The target is a glutaredoxin domain-containing protein from an unclassified Candidatus Peregrinibacteria bacterium.

Target sequence: MHTCLTMPTFDLYCFPHCVDCEMLKEELRRRKIPFSNHDVSSSAAELTSMKVLTEGIVHFPVLVVDKDTEHIRVAAGLEDAKWLL

Starting antibody, heavy then light variable domain, each chain numbered sequentially from its first residue: VH: EVQLVESGGGLVQPGGSLRLSCAASGFTIGDYRMSWVRQAPGKGLEWVANIGAFDGKTYYLDSLKGRFTISRDNAKNSLYLQMNSLRAEDTAVYYCARKQRGFKSGFDPWGQGTLVTVSS VL: DIQMTQSPSSLSASVGDRVTITCRASQGIGRFLAWYQQKPGKAPKLLLYAVDKLGSGVPSRFSGSGSGTDFTLTISSLQPEDFATYYCQQNLTRTYTFGQGTKVEIK

Co-folded model of the target and the binder:
């Protein structure tokens, strides 16, 4: 029981100077939600991984909740990403 | 023309097995998320399983895990549902459906359905 | 799992009536909602996706609204071919769920 708690994980896919990405990061920080930042501009592997998760959709920011689980949720674009918070 | 055609339904005894097939035409099946959705007589729609585009990851209705397996064969452009340990409550019309591209998309097209009857 | 609850379960209406059907999600799903129409003996047909976007060949008398947990399908002027069962469906999670259906019958 004491060891069965799992916390959701948040993975953010973005690029530098993305206004909507910075807005989402600010919201995550305000809510004190830890997240992993993935810069797709500096890594072809990160971009490819994002496109697999989004089934080809490219619309930043991309927010992924519980990435490696059956409960994965994926949103692209600021409005949709906010609904995952 | 984009089309899905299911086959393999029929009468089976409780505890038996059945494999459903869904032949896709007019598109490459591996490029889309594909689902099985069932409908018991006089009841509503119930999602059963799906298999993801590109990565092939599978997801199941919790109550069916371990009994049902979704798979696809890209060479035959076909989707499958292996159903084991069948029970009376599995009696339904089984539909194959393609999820359109995009996150907020819906399922289009659907196949005509194939009836599975689990009865002594 | 996200439960989808439709209201009403059935309704009777006349040709020309404005018909509304509601769908409530047990938790917020943003705009990850689709509507389907199903006639007896036929497969479901995609009616609306992303709350308010029309599926292929769907007439403009069909419209959708809502976000978060509460959604509405509206038929502005019911036609004879609109007598069917309507289902909402969330597609936020990979474990999709449907509402129980709303049957629209001719009065």
């Amino acid at each position: 029981m004491h060891t069965c708690l799992t916390m959701p994980t948040f993975d953010l896919y973005c690029f530098p100077h993305c206004v909507d990405c910075e807005m989402l990061k600010e919201e995550l920080r305000r809510r004190k939600i830890p997240f992993s930042n993935h810069d797709v501009s500096s890594s072809a592997a990160e971009l490819t991984s994002m496109k697999v998760l989004t089934e080809g959709i490219v619309h930043f920011p991309v927010l992924v909740v519980d990435k490696d689980t059956e409960h994965i949720r994926v949103a692209a674009g600021l409005e949709d990403a906010k609904w995952l918070l | 023309e984009v089309q899905l055609v299911e086959s393999g339904g029929g009468l089976v005894q409780p505890g038996g097995s059945l494999r459903l097939s869904c032949a896709a035409s007019g598109f490459t099946i591996g490029d889309y998320r594909m689902s099985w959705v069932r409908q018991a007589p006089g009841k509503g729609l119930e999602w059963v399983a799906n298999i993801g585009a590109f990565d092939g990851k599978t997801y199941y209705l919790d109550s069916l895990k371990g009994r049902f397996t979704i798979s696809r064969d890209n060479a035959k452009n076909s989707l499958y549902l292996q159903m084991n340990s069948l029970r009376a409550e599995d009696t339904a019309v089984y539909y194959c459906a393609r999820k359109q591209r995009g996150f907020k998309s819906g399922f289009d097209p659907w196949g005509q359905g194939t009836l599975v009857t689990v009865s002594s | 799992d996200i439960q989808m609850t439709q209201s009403p379960s059935s309704l009777s209406a006349s040709v020309g009536d404005r018909v509304t059907i509601t769908c409530r999600a047990s938790q917020g799903i943003g705009r990850f909602l689709a509507w389907y129409q199903q006639k007896p003996g036929k497969a479901p047909k995609l009616l609306l996706y992303a709350v308010d976007k029309l599926g292929s060949g769907v007439p403009s008398r069909f419209s959708g609204s809502g976000s978060g947990t509460d959604f509405t399908l509206t038929i502005s002027s019911l036609q004879p071919e609109d007598f069917a069962t309507y289902y909402c469906q969330q597609n936020l999670t990979r474990t999709y769920t449907f509402g129980q259906g709303t049957k629209v019958e001719i009065k």

The structures and binding outcomes described here were all estimated by computation, and none has been measured.

Introducing arginine 33 to leucine into the heavy chain was predicted to decrease the binder's affinity for the target by a large margin. Arg33 sits in CDR-H1, where it formed a salt bridge with the target's Glu55. The model gave no reliable placement for Leu33, so its new contacts could not be read. The likely reason for the drop is that leucine has no charge to pair with the acidic Glu55. The starting design remained the incumbent.

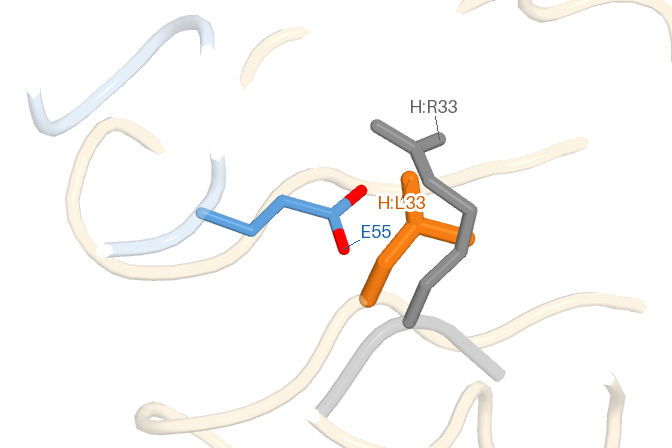
Heavy-chain arginine 33 to leucine, with the old side chain in gray, the new one in orange and target residue Glu55 in blue. These views use one predicted model apiece and draw its polar contacts as dashes; the description keeps to bonds found in a majority of the models.

The next variant carried two heavy-chain mutations, aspartate 55 to glycine in CDR-H2 and lysine 104 to leucine in CDR-H3. Versus the incumbent, it was probably an equally good binder. Asp55 had rested against the target's Val52, and Gly55 kept no lasting contact. Lys104 had both packed against the target's Asp80 and paired with its charge; Leu104 kept only the packing. Meanwhile, light-chain Arg31 picked up a contact with Trp83, and light-chain Phe32 shifted from Asp80 to Leu84. These gains may have offset the losses, but the two mutations could not be judged separately. The incumbent was kept.

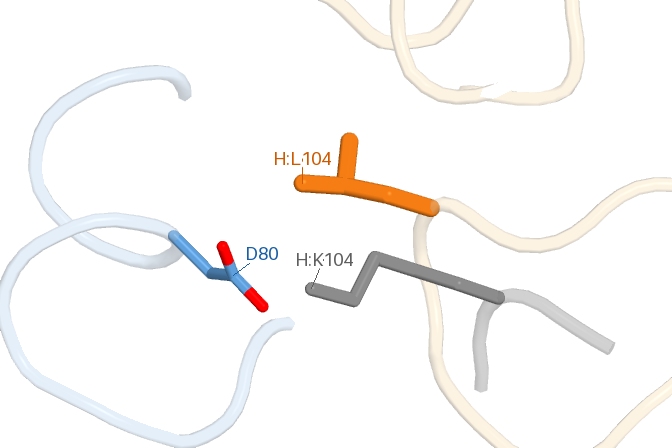
Heavy-chain lysine 104 to leucine, shown beside target residue Asp80.

Introduced into the light chain, threonine 93 to glutamate gave a predicted affinity that was improved. Residue 93 lies in CDR-L3, and Thr93 had merely packed against the target's Arg73. Glu93 kept that packing and added a salt bridge with Arg73, along with packing and a hydrogen bond to His71. Light-chain Gln27 also gained a hydrogen bond to Arg73. An acidic side chain facing a basic one probably accounts for the gain, since threonine carries no charge. This variant became the new incumbent, so every later design contained Glu93 in the light chain.

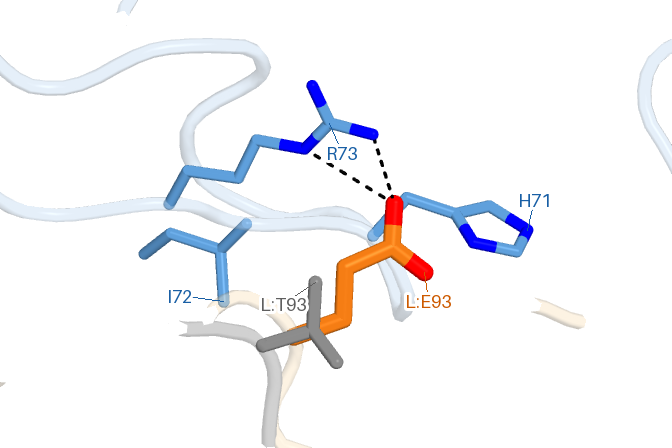
Light-chain threonine 93 to glutamate, shown with target residues His71, Ile72 and Arg73.

Introducing lysine 104 to histidine into the heavy chain was predicted to leave the binder's affinity for the target about unchanged. Lys104 had packed against Asp80 and formed a salt bridge with it. His104 stayed packed there and replaced the salt bridge with a hydrogen bond. Histidine is polar and can still interact with an acidic residue, which may be why little was lost. The incumbent stayed in place, with its lysine.

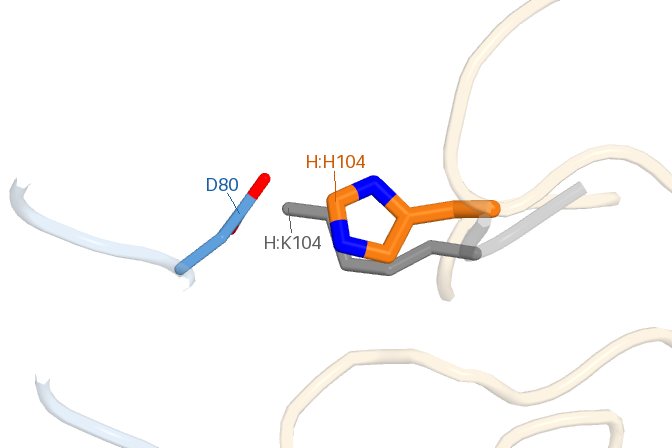
Heavy-chain lysine 104 to histidine, shown beside target residue Asp80.

Versus the incumbent, the variant with heavy-chain arginine 33 to tyrosine was probably the weaker binder. Arg33 had both packed against Glu55 and formed a salt bridge with it, whereas Tyr33 only packed. Heavy-chain Lys99 formed a salt bridge of its own with Glu55, but heavy-chain Phe54 lost its packing on that residue. Tyrosine is large enough to cover Glu55 but is normally neutral, so the missing charge at position 33 is the probable cause, and the new contact from Lys99 apparently did not make up for it. The mutation was dropped.

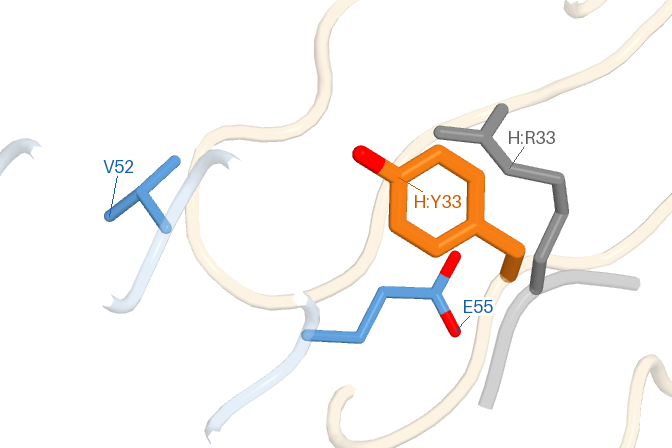
Heavy-chain arginine 33 to tyrosine, shown with target residues Val52 and Glu55.

Introduced into the light chain, leucine 92 to glutamate gave a predicted affinity that was severely compromised. Leu92, in CDR-L3, had packed against Arg73. Glu92 packed there too and formed a salt bridge with it, which looks favorable in isolation. However, neighboring Glu93 lost its own salt bridge with Arg73, and Gln27 lost its hydrogen bond to the same residue. The new acid seems to have competed for a partner that was already taken, adding a second negative charge without adding a second ion pair. The incumbent kept Leu92.

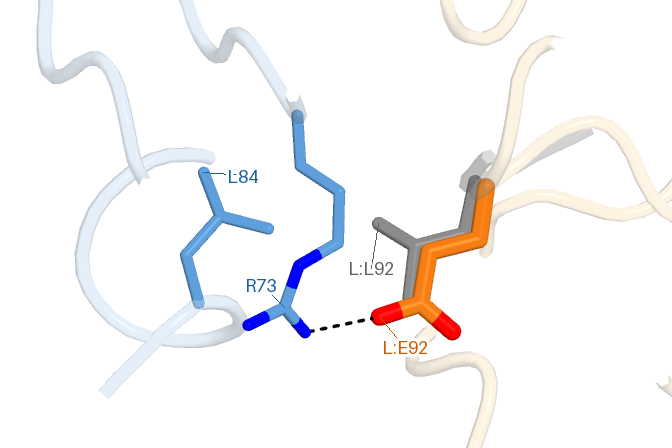
Light-chain leucine 92 to glutamate, shown with target residues Arg73 and Leu84.

Two CDR-H2 mutations then came together, glycine 52 to leucine and phenylalanine 54 to leucine, both in the heavy chain. Introducing them into the binder was predicted to increase its affinity for the target. Gly52, which has no side chain beyond a hydrogen, had made only marginal contact with Glu55, while Leu52 packed against it. Residue 54 packed against Glu55 both before and after its change. Heavy-chain Tyr59 lost its packing on Glu70, and heavy-chain Asp62 no longer sat close to that like-charged residue. The added side chain at position 52 may have helped, but the pair was never separated, so neither mutation can claim the gain. Both were carried forward in the new incumbent.

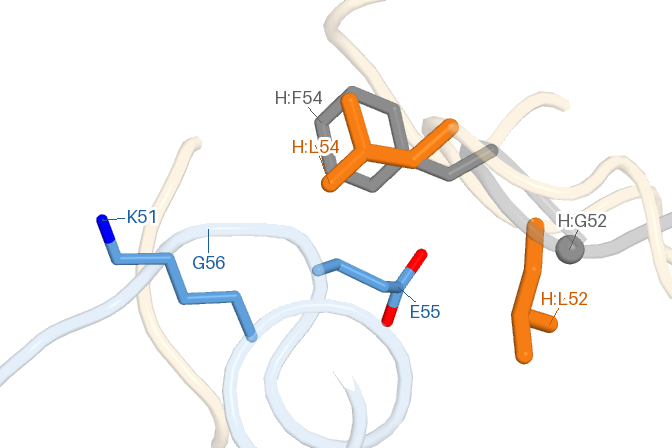
Heavy-chain phenylalanine 54 to leucine and glycine 52 to leucine, shown with target residues Lys51, Glu55 and Gly56.

Another heavy-chain pair followed, tyrosine 59 to phenylalanine in CDR-H2 and arginine 101 to histidine in CDR-H3. Versus the incumbent, this variant was probably the weaker binder. Tyr59 had made only slight contact with Glu70 and Ile72, and Phe59 packed against both. Residue 101 had no lasting contact with the target in either form. Elsewhere, Asp62 returned to the neighborhood of Glu70, where two negative charges would repel, and Arg33 lost its packing on Glu55. Those changes may have contributed, but the contacts do not show which mutation was responsible. Neither was kept.

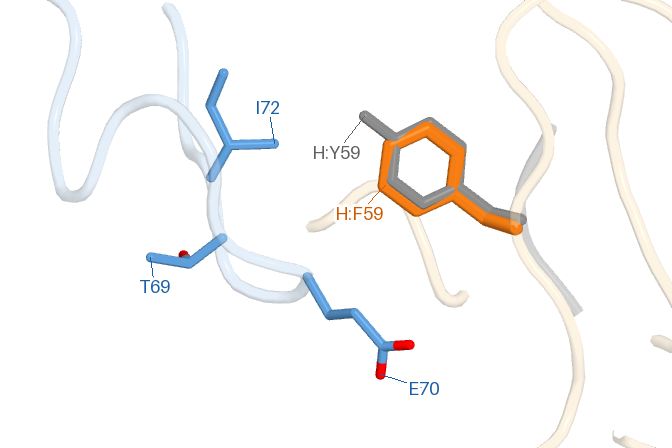
Heavy-chain tyrosine 59 to phenylalanine, shown with target residues Thr69, Glu70 and Ile72.

Introduced into the light chain, glycine 30 to lysine gave a predicted affinity that was compromised. Gly30, in CDR-L1, had only brushed the target's Trp83. Lys30 packed against Trp83 and Leu84 and formed a hydrogen bond to the backbone of Leu85. The one recorded loss was the hydrogen bond between Gln27 and Arg73. With more contacts gained than lost, the interface does not explain the result, which is a reminder that extra contacts need not mean stronger predicted binding. The incumbent retained Gly30.

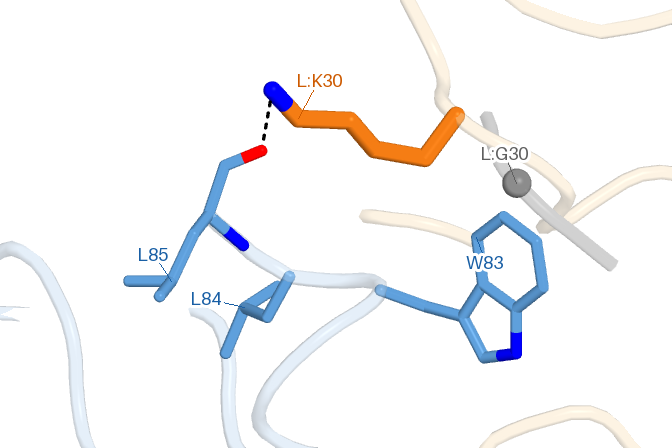
Light-chain glycine 30 to lysine, shown with target residues Trp83, Leu84 and Leu85.

Introducing phenylalanine 103 to leucine into the heavy chain was predicted to increase the binder's affinity for the target. Phe103, in CDR-H3, had packed against Thr54, Ile57, Val74 and Ala76. Leu103 kept all of these except Ile57 and added Ala75. In the light chain, Phe32 gained packing on Ala75 and Asp80, and Leu92 gained packing on Leu84. Leucine is smaller than phenylalanine but still nonpolar, so it may have suited this patch of small side chains while letting the light chain settle closer. The variant became the incumbent.

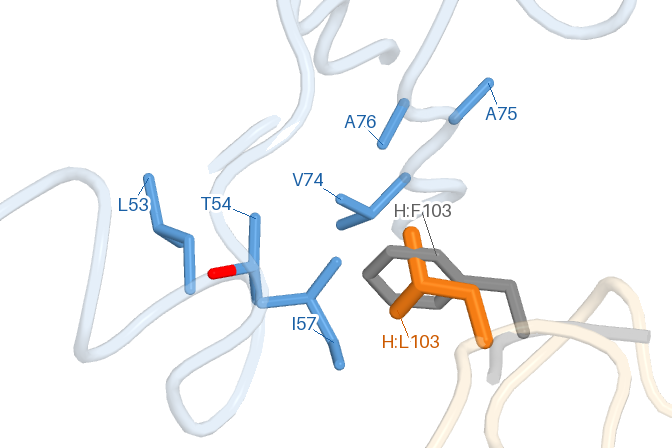
Heavy-chain phenylalanine 103 to leucine, shown with target residues Leu53, Thr54, Ile57, Val74, Ala75 and Ala76.

Versus the incumbent, the variant with light-chain arginine 94 to phenylalanine was probably the weaker binder. Arg94, in CDR-L3, had formed a hydrogen bond to the backbone of Leu53 and packed against Ile72. Phe94 packed against Ile72 and Val74, and its backbone bonded to that of Ile72. Around Glu55, heavy-chain Leu52 and Ala53 lost their contacts, while Lys99 and the backbone of Gly102 gained some. A phenylalanine side chain cannot form the hydrogen bond to Leu53, and that loss is one plausible reason for the decline. Arg94 stayed.

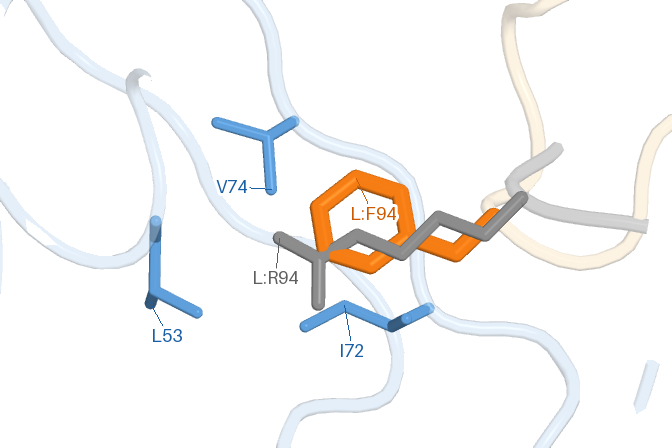
Light-chain arginine 94 to phenylalanine, shown with target residues Leu53, Ile72 and Val74.

Introduced into the heavy chain, arginine 33 to histidine gave a predicted affinity that was compromised. Arg33 had packed against Glu55 and formed a salt bridge with it; His33 packed there with a hydrogen bond instead. Lys99 and the backbone of Gly102 gained contacts with Glu55, while Leu52 and Ala53 lost theirs. Histidine is often uncharged near neutral pH, so it was probably a poorer partner for an acid than arginine. The incumbent was unchanged.

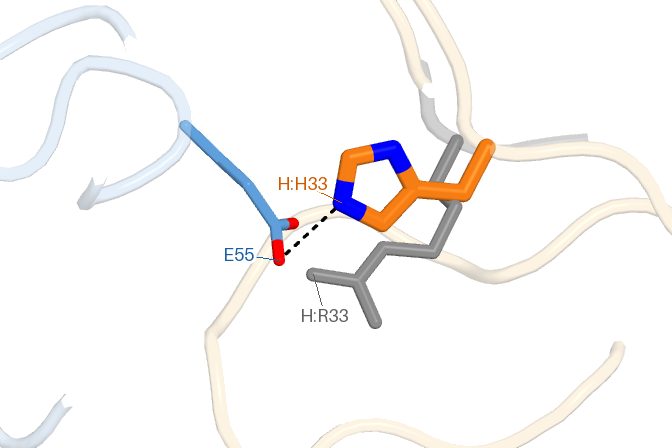
Heavy-chain arginine 33 to histidine, shown beside target residue Glu55.

Introducing leucine 92 to valine into the light chain was predicted to leave the binder's affinity for the target about unchanged. Leu92 had packed against Arg73 and Leu84, and the shorter Val92 kept only Arg73. Phe32 lost its packing on Asp80, but Arg31 gained a contact with Trp83 and the backbone of Gly28 bonded to Arg73. Valine is also nonpolar, which probably helped position 92 tolerate the change. Leu92 was retained.

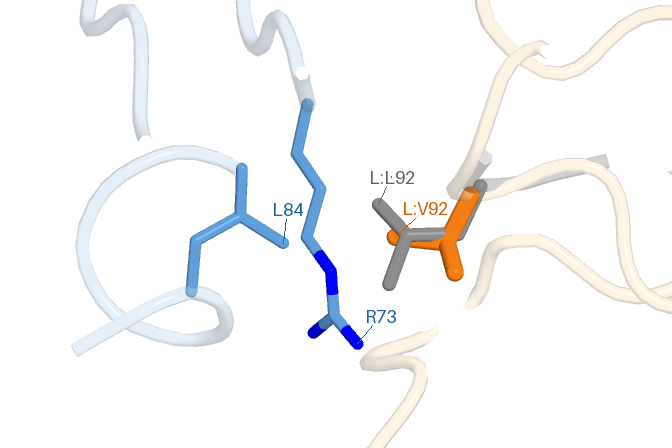
Light-chain leucine 92 to valine, shown with target residues Arg73 and Leu84.

The following variant combined heavy-chain leucine 52 to tryptophan with light-chain arginine 94 to lysine. Versus the incumbent, it was probably a much weaker binder. Leu52 had packed against Glu55, but Trp52 packed against Leu53 and Ile72 instead, and heavy-chain Ala53 and Leu54 lost their contacts with Glu55. Lys94 made only faint contact with Ile72 and no longer bonded to the backbone of Leu53. The bulk of tryptophan may have disturbed the contacts around Glu55, but the shares of the two mutations cannot be told apart. Neither was adopted.

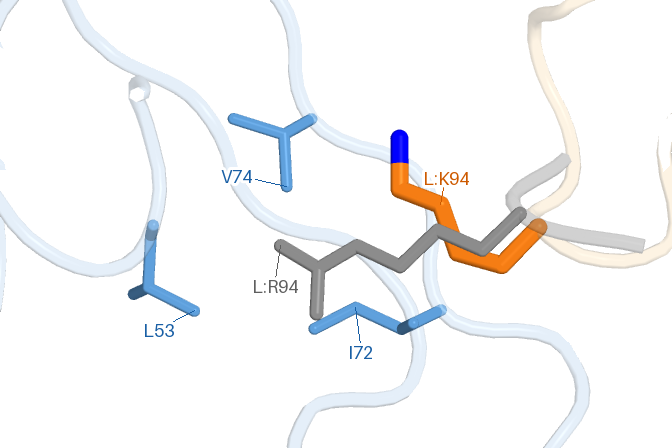
Light-chain arginine 94 to lysine, shown with target residues Leu53, Ile72 and Val74.

Introduced into the heavy chain, leucine 52 to isoleucine gave a predicted affinity that was about conserved. Both Leu52 and Ile52 packed against Glu55, and no other contact changed. The two side chains are nonpolar and equal in size, which fits the result. Leu52 remained.

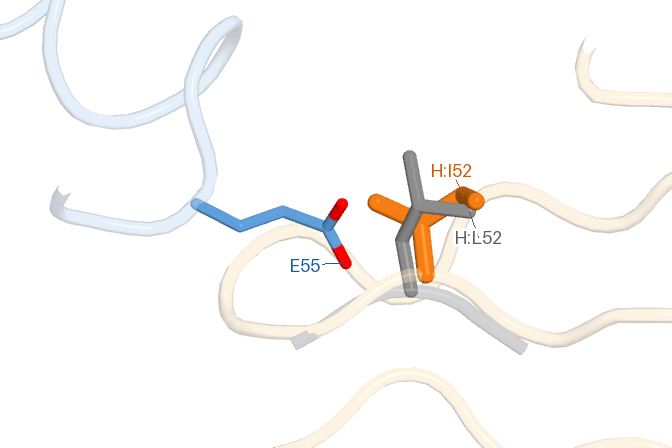
Heavy-chain leucine 52 to isoleucine, shown beside target residue Glu55.

The best design overall therefore carried glutamate 93 in the light chain and leucines 52, 54 and 103 in the heavy chain, and it was predicted to bind far better than the starting antibody.

Final antibody, heavy then light variable domain: VH: EVQLVESGGGLVQPGGSLRLSCAASGFTIGDYRMSWVRQAPGKGLEWVANILALDGKTYYLDSLKGRFTISRDNAKNSLYLQMNSLRAEDTAVYYCARKQRGLKSGFDPWGQGTLVTVSS VL: DIQMTQSPSSLSASVGDRVTITCRASQGIGRFLAWYQQKPGKAPKLLLYAVDKLGSGVPSRFSGSGSGTDFTLTISSLQPEDFATYYCQQNLERTYTFGQGTKVEIK

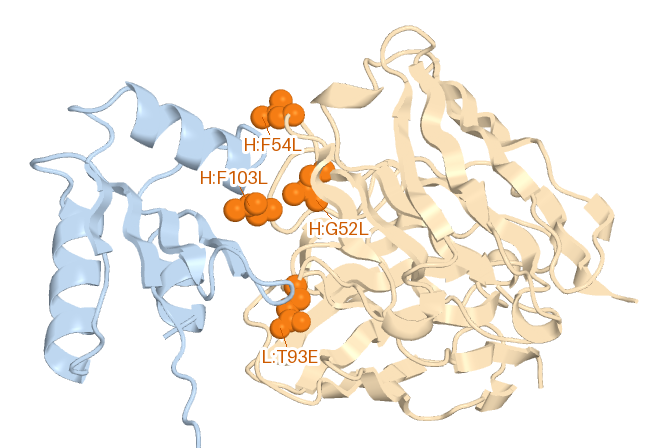
The whole final complex, with the target in pale blue, the binder in pale orange and the side chains that differ from the start as orange spheres.

Taken together, the predictions favored a binder that answers this target's charges one by one and covers its nonpolar patch with modest side chains. Glu55 called for arginine at heavy-chain position 33: leucine, tyrosine and histidine were all predicted to be worse. Around it, leucine or isoleucine served at heavy-chain position 52, while tryptophan is best avoided, with the caution that it was tried only alongside another mutation. Leucine at position 54 was likewise tested only as part of a pair. Arg73 favored a single acid, at light-chain position 93, with a nonpolar leucine or valine beside it at 92 rather than a second acid. Light-chain Arg94, which reached the backbone of Leu53, looked worth keeping, since phenylalanine was worse alone and lysine fared badly in combination. The patch formed by Thr54, Val74, Ala75 and Ala76 preferred leucine to phenylalanine at heavy-chain position 103. Near Asp80, heavy-chain position 104 was more forgiving: histidine matched lysine, and leucine did so in a paired variant. Finally, lysine in place of light-chain Gly30 is best avoided, even though the contacts do not say why.